Substitutions in a minibinder against a phosphopantetheine-binding protein

The target is a phosphopantetheine-binding protein from Frankiaceae.

Target sequence: MTADDDQTSAVLTEINSLINEIVQKYGSPPVDVTMDTLFHSELELESIDLVTLGVMLAARYGDQVSMAEFLSDKDLADVIGLRVGQVVDYVVSRLDVATAVD

Starting binder sequence: SLRREGEEIIAKLQEVINEDIPGKFRDLLKRIKELVEEIIYANLSKEEIRERIRRIKEVLDRIAVEHVDLAFKYPPLLQEINRMLRKVKKALN

In silico complex, binder last:
Amino acid sequence: MTADDDQTSAVLTEINSLINEIVQKYGSPPVDVTMDTLFHSELELESIDLVTLGVMLAARYGDQVSMAEFLSDKDLADVIGLRVGQVVDYVVSRLDVATAVD
Amino acid sequence: SLRREGEEIIAKLQEVINEDIPGKFRDLLKRIKELVEEIIYANLSKEEIRERIRRIKEVLDRIAVEHVDLAFKYPPLLQEINRMLRKVKKALN
């Protein structure tokens, strides 16, 4: 669990950095996020900003991390209620592909 | 300027609208283009501009959810629209 906690923390830190690249382009001050932070209501990020984040995540972690795949089973209410931690957990799960290969 | 930025977005939207894209996606882009044209060229009150922003947000949400594969094909254009909306919203304060 310690190694997984470190990976989750590292992914959260990276996602926080990517979110700040997005908000910087909007001229907004940087934010500190947690696993519970809401993209829409707390960060004021729109659904299309998740597409931007997805491009950044694929560049950082490779094509095994696909926000298009992650979002494909979600309706609008799911996306509006999306928490940062859900994306973190998705990324971690794709980096731990060993369970899918087993 | 916001007018110049809006005109560039309108032109880029028209370029994509003219491509071989699904009709439902084209209709959503046409709706965004019309709303941006209203914001840029109509003499709208602040409240009317806020309403147009809300409508564009709704269309962008639909693109991101219902046409996610196409959203990932045009990220720079969609990002430019989103950035312009935020600038317009700030200017209304």
């Amino acid at each position: 669990m310690t190694a997984d906690d470190d990976q989750t923390s590292a992914v959260l830190t990276e996602i926080n950095s990517l979110i700040n690249e997005i908000v910087q382009k909007y001229g907004s001050p940087p934010v500190d996020v947690t696993m519970d932070t809401l993209f829409h209501s707390e960060l004021e990020l729109e659904s299309i900003d998740l597409v931007t984040l997805g491009v950044m995540l694929a560049a950082r972690y490779g094509d095994q991390v696909s926000m298009a795949e992650f979002l494909s089973d979600k309706d609008l209410a799911d996306v509006i209620g999306l928490r940062v931690g859900q994306v973190v957990d998705y990324v971690v799960s794709r980096l731990d592909v060993a369970t899918a290969v087993d | 300027s916001l007018r110049r930025e809006g005109e560039e977005i309108i032109a880029k939207l028209q370029e994509v609208i003219n491509e071989d894209i699904p009709g439902k996606f084209r209709d959503l882009l046409k709706r965004i283009k019309e709303l941006v044209e209203e914001i840029i060229y109509a003499n709208l009150s602040k409240e009317e501009i806020r309403e147009r922003i809300r409508r564009i947000k709704e269309v962008l949400d639909r693109i991101a959810v219902e046409h996610v594969d196409l959203a990932f094909k045009y990220p720079p254009l969609l990002q430019e629209i989103n950035r312009m909306l935020r600038k317009v919203k700030k200017a209304l304060n």

Every structure and binding outcome described here is a computational prediction, not a measurement.

Problem: The starting binder is the first parent, the best design so far. What does A64Y, in its helix 3, do?

Solution: The design is predicted to bind more weakly. Binder A64 rests against target S47, whereas tyrosine yields no reliable model of the complex. The aromatic ring is probably too large for this space.

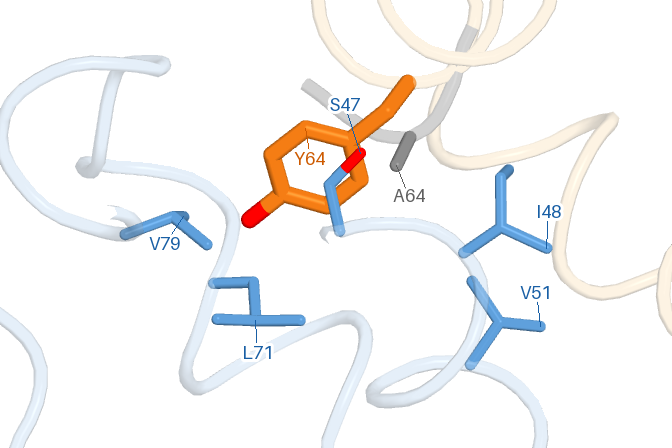
A64Y with target S47, I48 and V51, showing the old side chain in gray, the new one in orange and target residues in blue. Dashes in these pictures mark polar contacts in a single prediction; the text counts only contacts that most of the models share.

Problem: How does R83V, in helix 4, compare with the parent?

Solution: The modelled interaction gets stronger, and this design becomes the parent. Arginine only grazes target Y26, while valine settles against it. A nonpolar side chain likely suits the aromatic ring better.

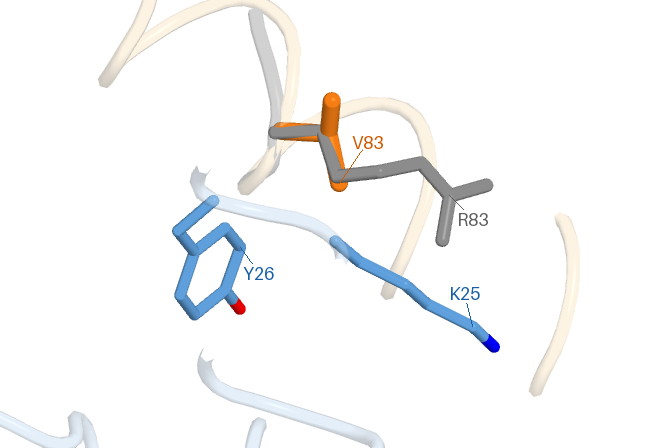
R83V beside target K25 and Y26.

Problem: L60K puts a positive charge in helix 3. What follows?

Solution: The substitution is expected to hurt. Binder L60 lies at the edge of target I48, and with lysine the binder cannot be placed confidently. A charge may be unwelcome beside this hydrophobic residue.

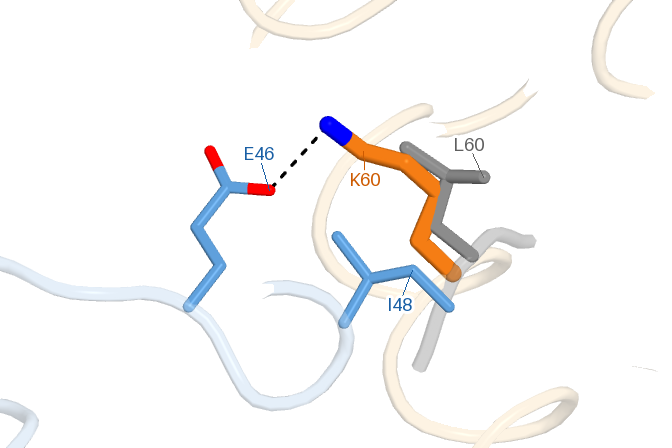
L60K near target E46 and I48.

Problem: What happens when L78V shortens a side chain in helix 4?

Solution: The modelled interaction gets much weaker. Binder L78 presses against target I48, but the valine design has no dependable bound structure. Valine is also hydrophobic, so leucine's reach or shape seems to matter.

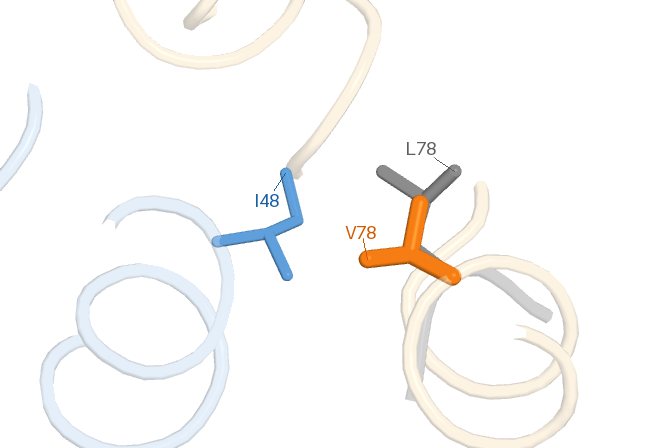
L78V with target I48.

Problem: A71M lengthens a side chain in helix 4. How does the design fare?

Solution: It is predicted to bind more weakly. Alanine scarcely reaches target V51, while methionine contacts both V51 and I48. However, binder A64 loses target S47, and binder F72 loses target G54. The added bulk may push neighbouring surfaces apart.

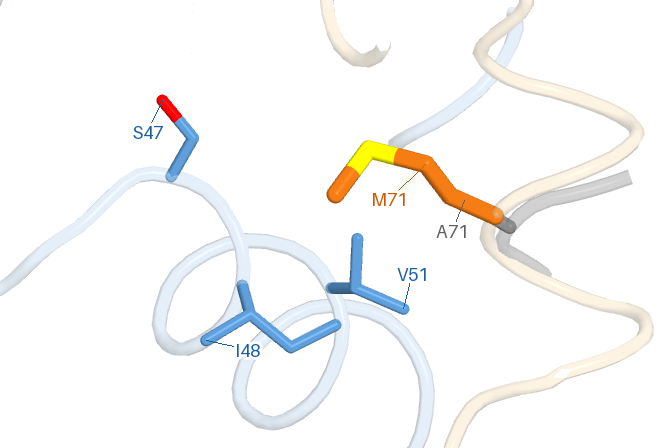
A71M with target S47, I48 and V51.

Problem: What is the effect of the conservative substitution V68L in helix 4?

Solution: It is expected to hurt. Both side chains touch target A68 and L71. Binder A71 gains contact with target V51, and binder Q79 with target K25, but binder N82 leaves target I48 and binder R86 loses its salt bridge to target D49. These losses may outweigh the gains.

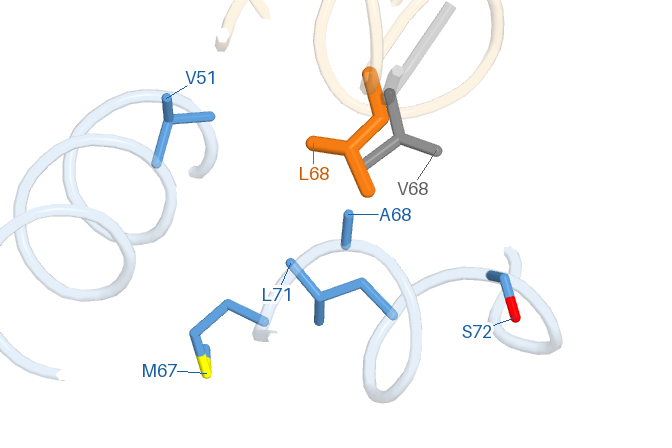
V68L beside target A68, L71 and S72.

Problem: K57M removes a charge from helix 3. What results?

Solution: The modelled interaction gets weaker. Methionine still touches target E46 but cannot form lysine's salt bridge with it. Binder D61 gains a hydrogen bond to the backbone of target S47, and binder V65 reaches target V79, without compensating. A nonpolar group may be a poor neighbour for the carboxylate.

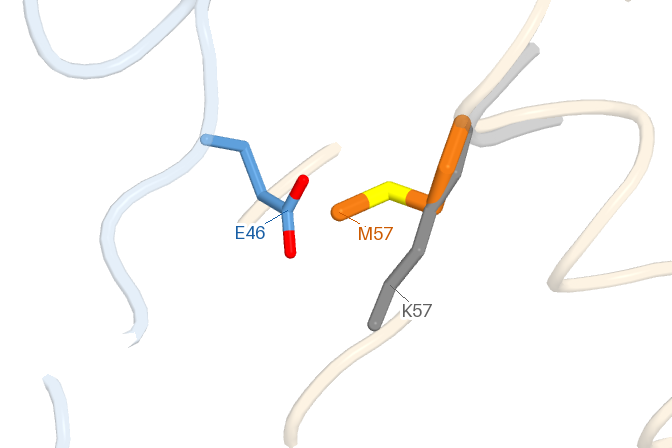
K57M with target E46.

Problem: How does the binder respond to Q79V in helix 4?

Solution: It is predicted to bind more weakly. Glutamine hydrogen-bonds to target T52, which valine hardly reaches, and binder P75 loses contact with target V55. Although binder D61 and V65 gain contacts, the long polar side chain appears more valuable.

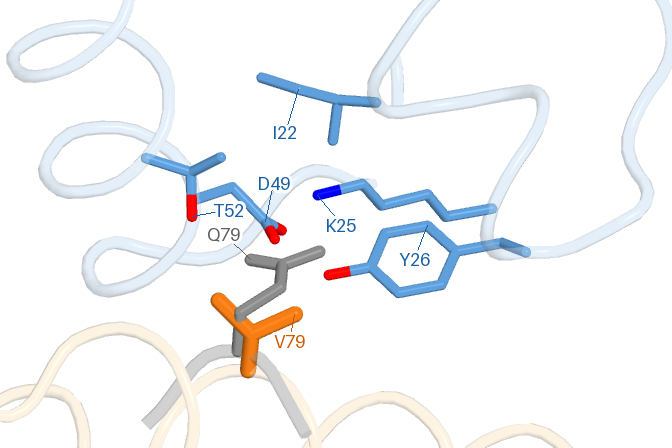
Q79V among target K25, Y26 and T52.

Problem: K90R exchanges basic residues near the end of helix 4. What changes?

Solution: Predicted binding is about the same, so the parent stays. Either residue hydrogen-bonds to the backbone of target Y26, suggesting that both long donors serve equally well.

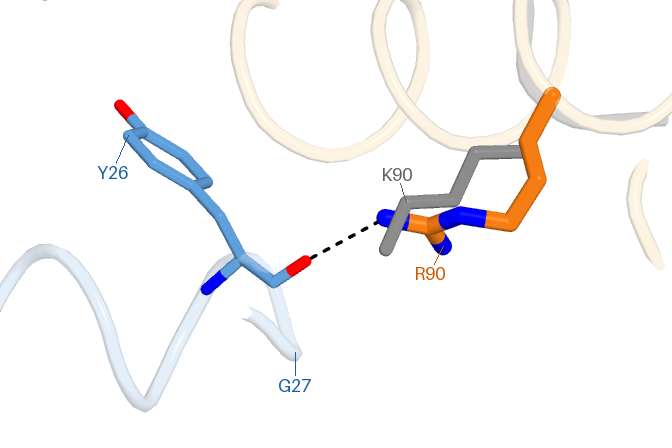
K90R near target Y26 and G27.

Problem: What does P75Y do in helix 4?

Solution: The modelled interaction is essentially unchanged, and the parent keeps proline. Tyrosine lies against target V55 just as proline does, while binder Q79 loses some packing with target T52. The larger ring finds no new partner.

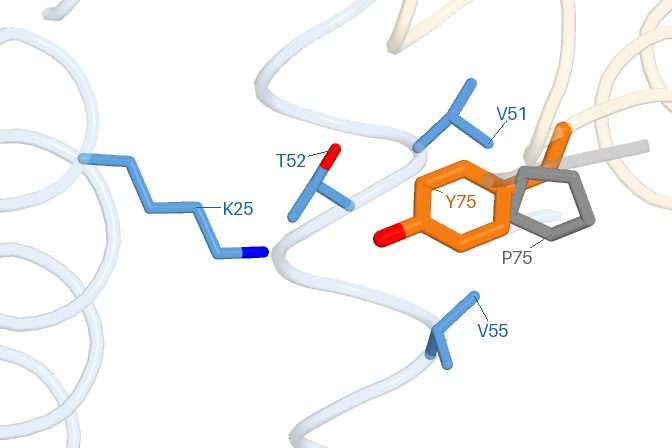
P75Y with target V51, T52 and V55.

Problem: V83M places a longer, flexible side chain in helix 4. How does it compare?

Solution: This design is predicted to bind more tightly and becomes the parent. Methionine keeps valine's contact with target Y26. Elsewhere, binder L60 closes onto target I48, while binder Q79 loses packing with target T52. Methionine may mould better to the ring, though the contacts do not settle this.

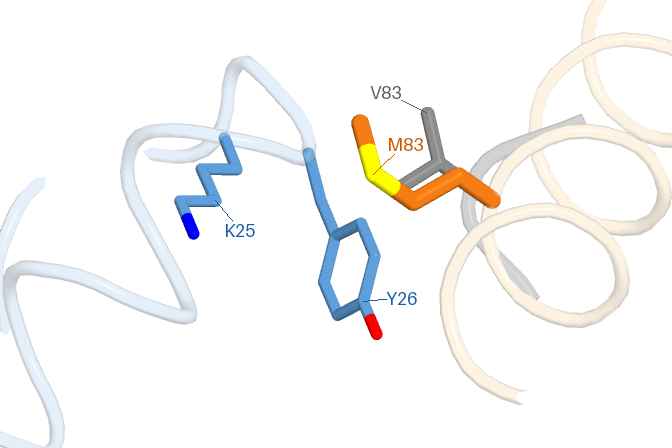
V83M beside target K25 and Y26.

Problem: What is the outcome of L78K in helix 4?

Solution: It is expected to hurt badly. Leucine sits against target I48, while lysine leaves the binding arrangement uncertain. Together with L78V, this suggests that the position needs both sufficient reach and nonpolar character.

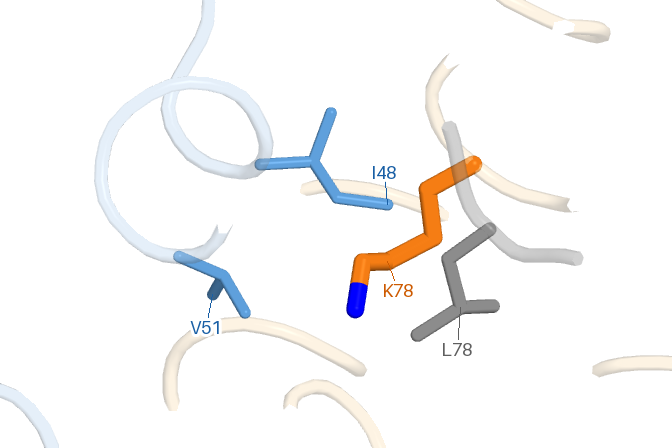
L78K with target I48 and V51.

Problem: How does R86H, in helix 4, affect the design?

Solution: The modelled interaction weakens. Histidine retains contact with target Y26 but loses arginine's salt bridge to target D49 and its hydrogen bond to the backbone of target E44. Shorter and mostly uncharged, it presumably cannot span these partners.

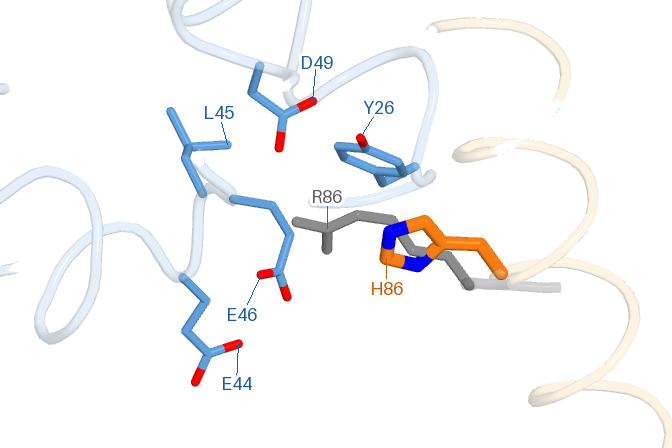
R86H among target Y26, E44 and D49.

Problem: F72Y adds a hydroxyl group in helix 4. What happens?

Solution: The design is predicted to bind far more weakly. Phenylalanine nestles among target V51, G54, V55, M67 and A68. Tyrosine hydrogen-bonds to the backbone of M67 but keeps its packing only with V51 and G54, and contacts shift elsewhere too. Accommodating the hydroxyl probably displaces the ring in this hydrophobic pocket.

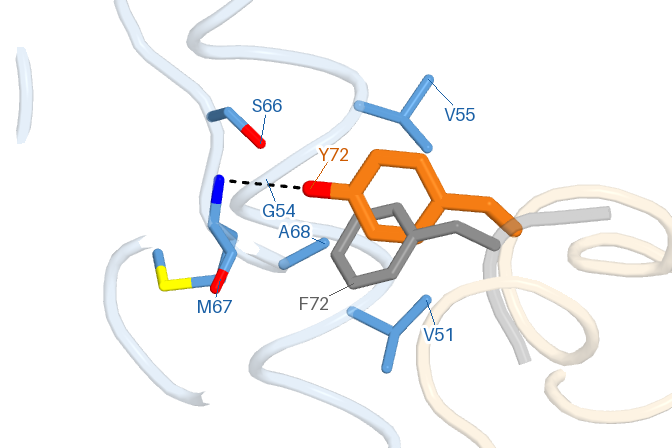
F72Y with target V51, G54, V55, M67 and A68.

Problem: What does D61S, which removes an acid from helix 3, do?

Solution: The modelled interaction gets much weaker. Serine keeps the hydrogen bond to target S47 and removes a like charge near target E46. Yet it loses aspartate's contact with target L76, and binder L60 parts from target I48. That packing may matter more than any repulsion relieved.

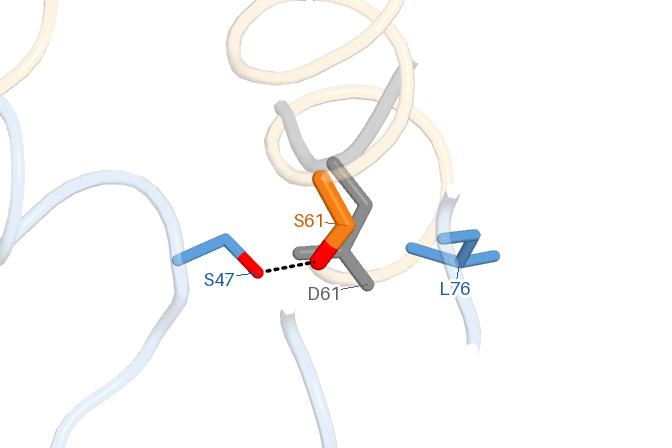
D61S beside target S47 and L76.

Problem: How does P75Q, in helix 4, compare with the parent?

Solution: It is expected to help greatly and is carried forward. Glutamine keeps proline's contact with target V55, extends to target V51 and T52, and hydrogen-bonds to T52, although binder V68 loses target S72. Since tyrosine brought no gain, a flexible amide probably matters more than size.

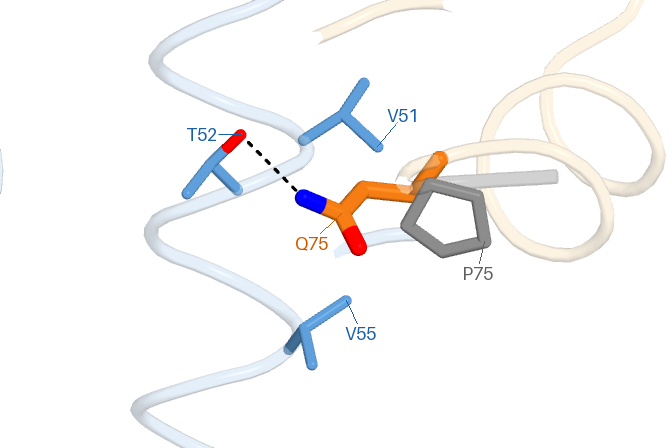
P75Q with target V51, T52 and V55.

Problem: A64V introduces a branched side chain in helix 3. What results?

Solution: Tighter binding is predicted, making this design the parent. Alanine touches only target S47, whereas valine also reaches I48 and V51, and binder V68 regains target S72. Valine seems to fill a space too small for tyrosine.

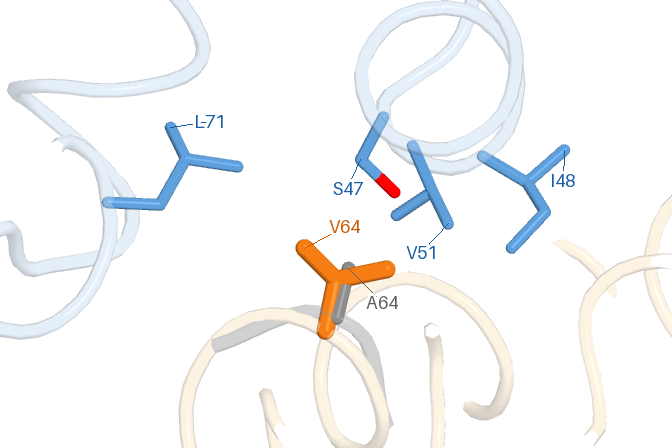
A64V among target S47, I48 and V51.

Problem: What is the effect of K57Q in helix 3?

Solution: It is expected to make little difference, and the parent keeps lysine. Glutamine touches target E46 without the salt bridge, and binder V64 loses target I48. Read alongside K57M, this suggests that polarity here matters more than charge.

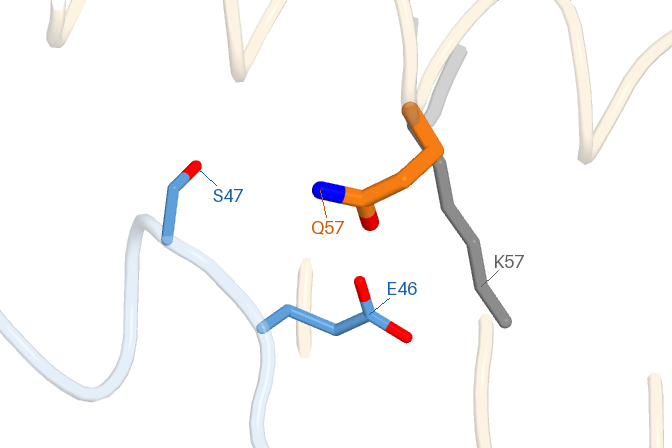
K57Q near target E46 and S47.

The best design carries A64V+P75Q+R83M. Its interface is confidently modelled, and it is predicted to bind far more tightly than the starting binder.

Final binder sequence: SLRREGEEIIAKLQEVINEDIPGKFRDLLKRIKELVEEIIYANLSKEEIRERIRRIKEVLDRIVVEHVDLAFKYQPLLQEINMMLRKVKKALN

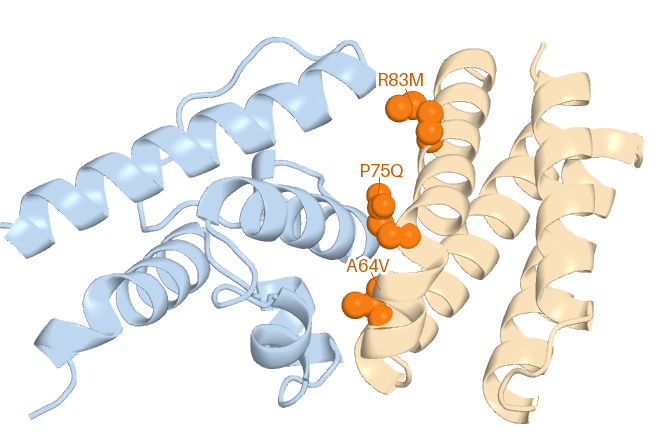
The final complex, with the target in pale blue, the binder in pale orange and side chains that differ from the start as orange spheres.

The predictions favor a binder whose helices 3 and 4 fit nonpolar side chains closely to the target. Binder F72 occupies the pocket around target V51, V55 and M67, while binder L78 and the compact V64 cover target I48. Binder position 83 prefers a nonpolar residue against target Y26, with methionine the best of those tried.

Around this core, the predictions favor polar side chains with enough reach: glutamines at binder 75 and 79 for target T52, arginine at 86 for target D49 and the E44 backbone, aspartate at 61 for target S47 and L76, and lysine or glutamine at 57 beside target E46. On the binder, they disfavor an aromatic ring at 64, extra bulk at 68 or 71, a hydroxyl on the ring at 72, lysine at 60 or 78, shorter residues at 61, 78 or 86, and nonpolar replacements at 57 or 79.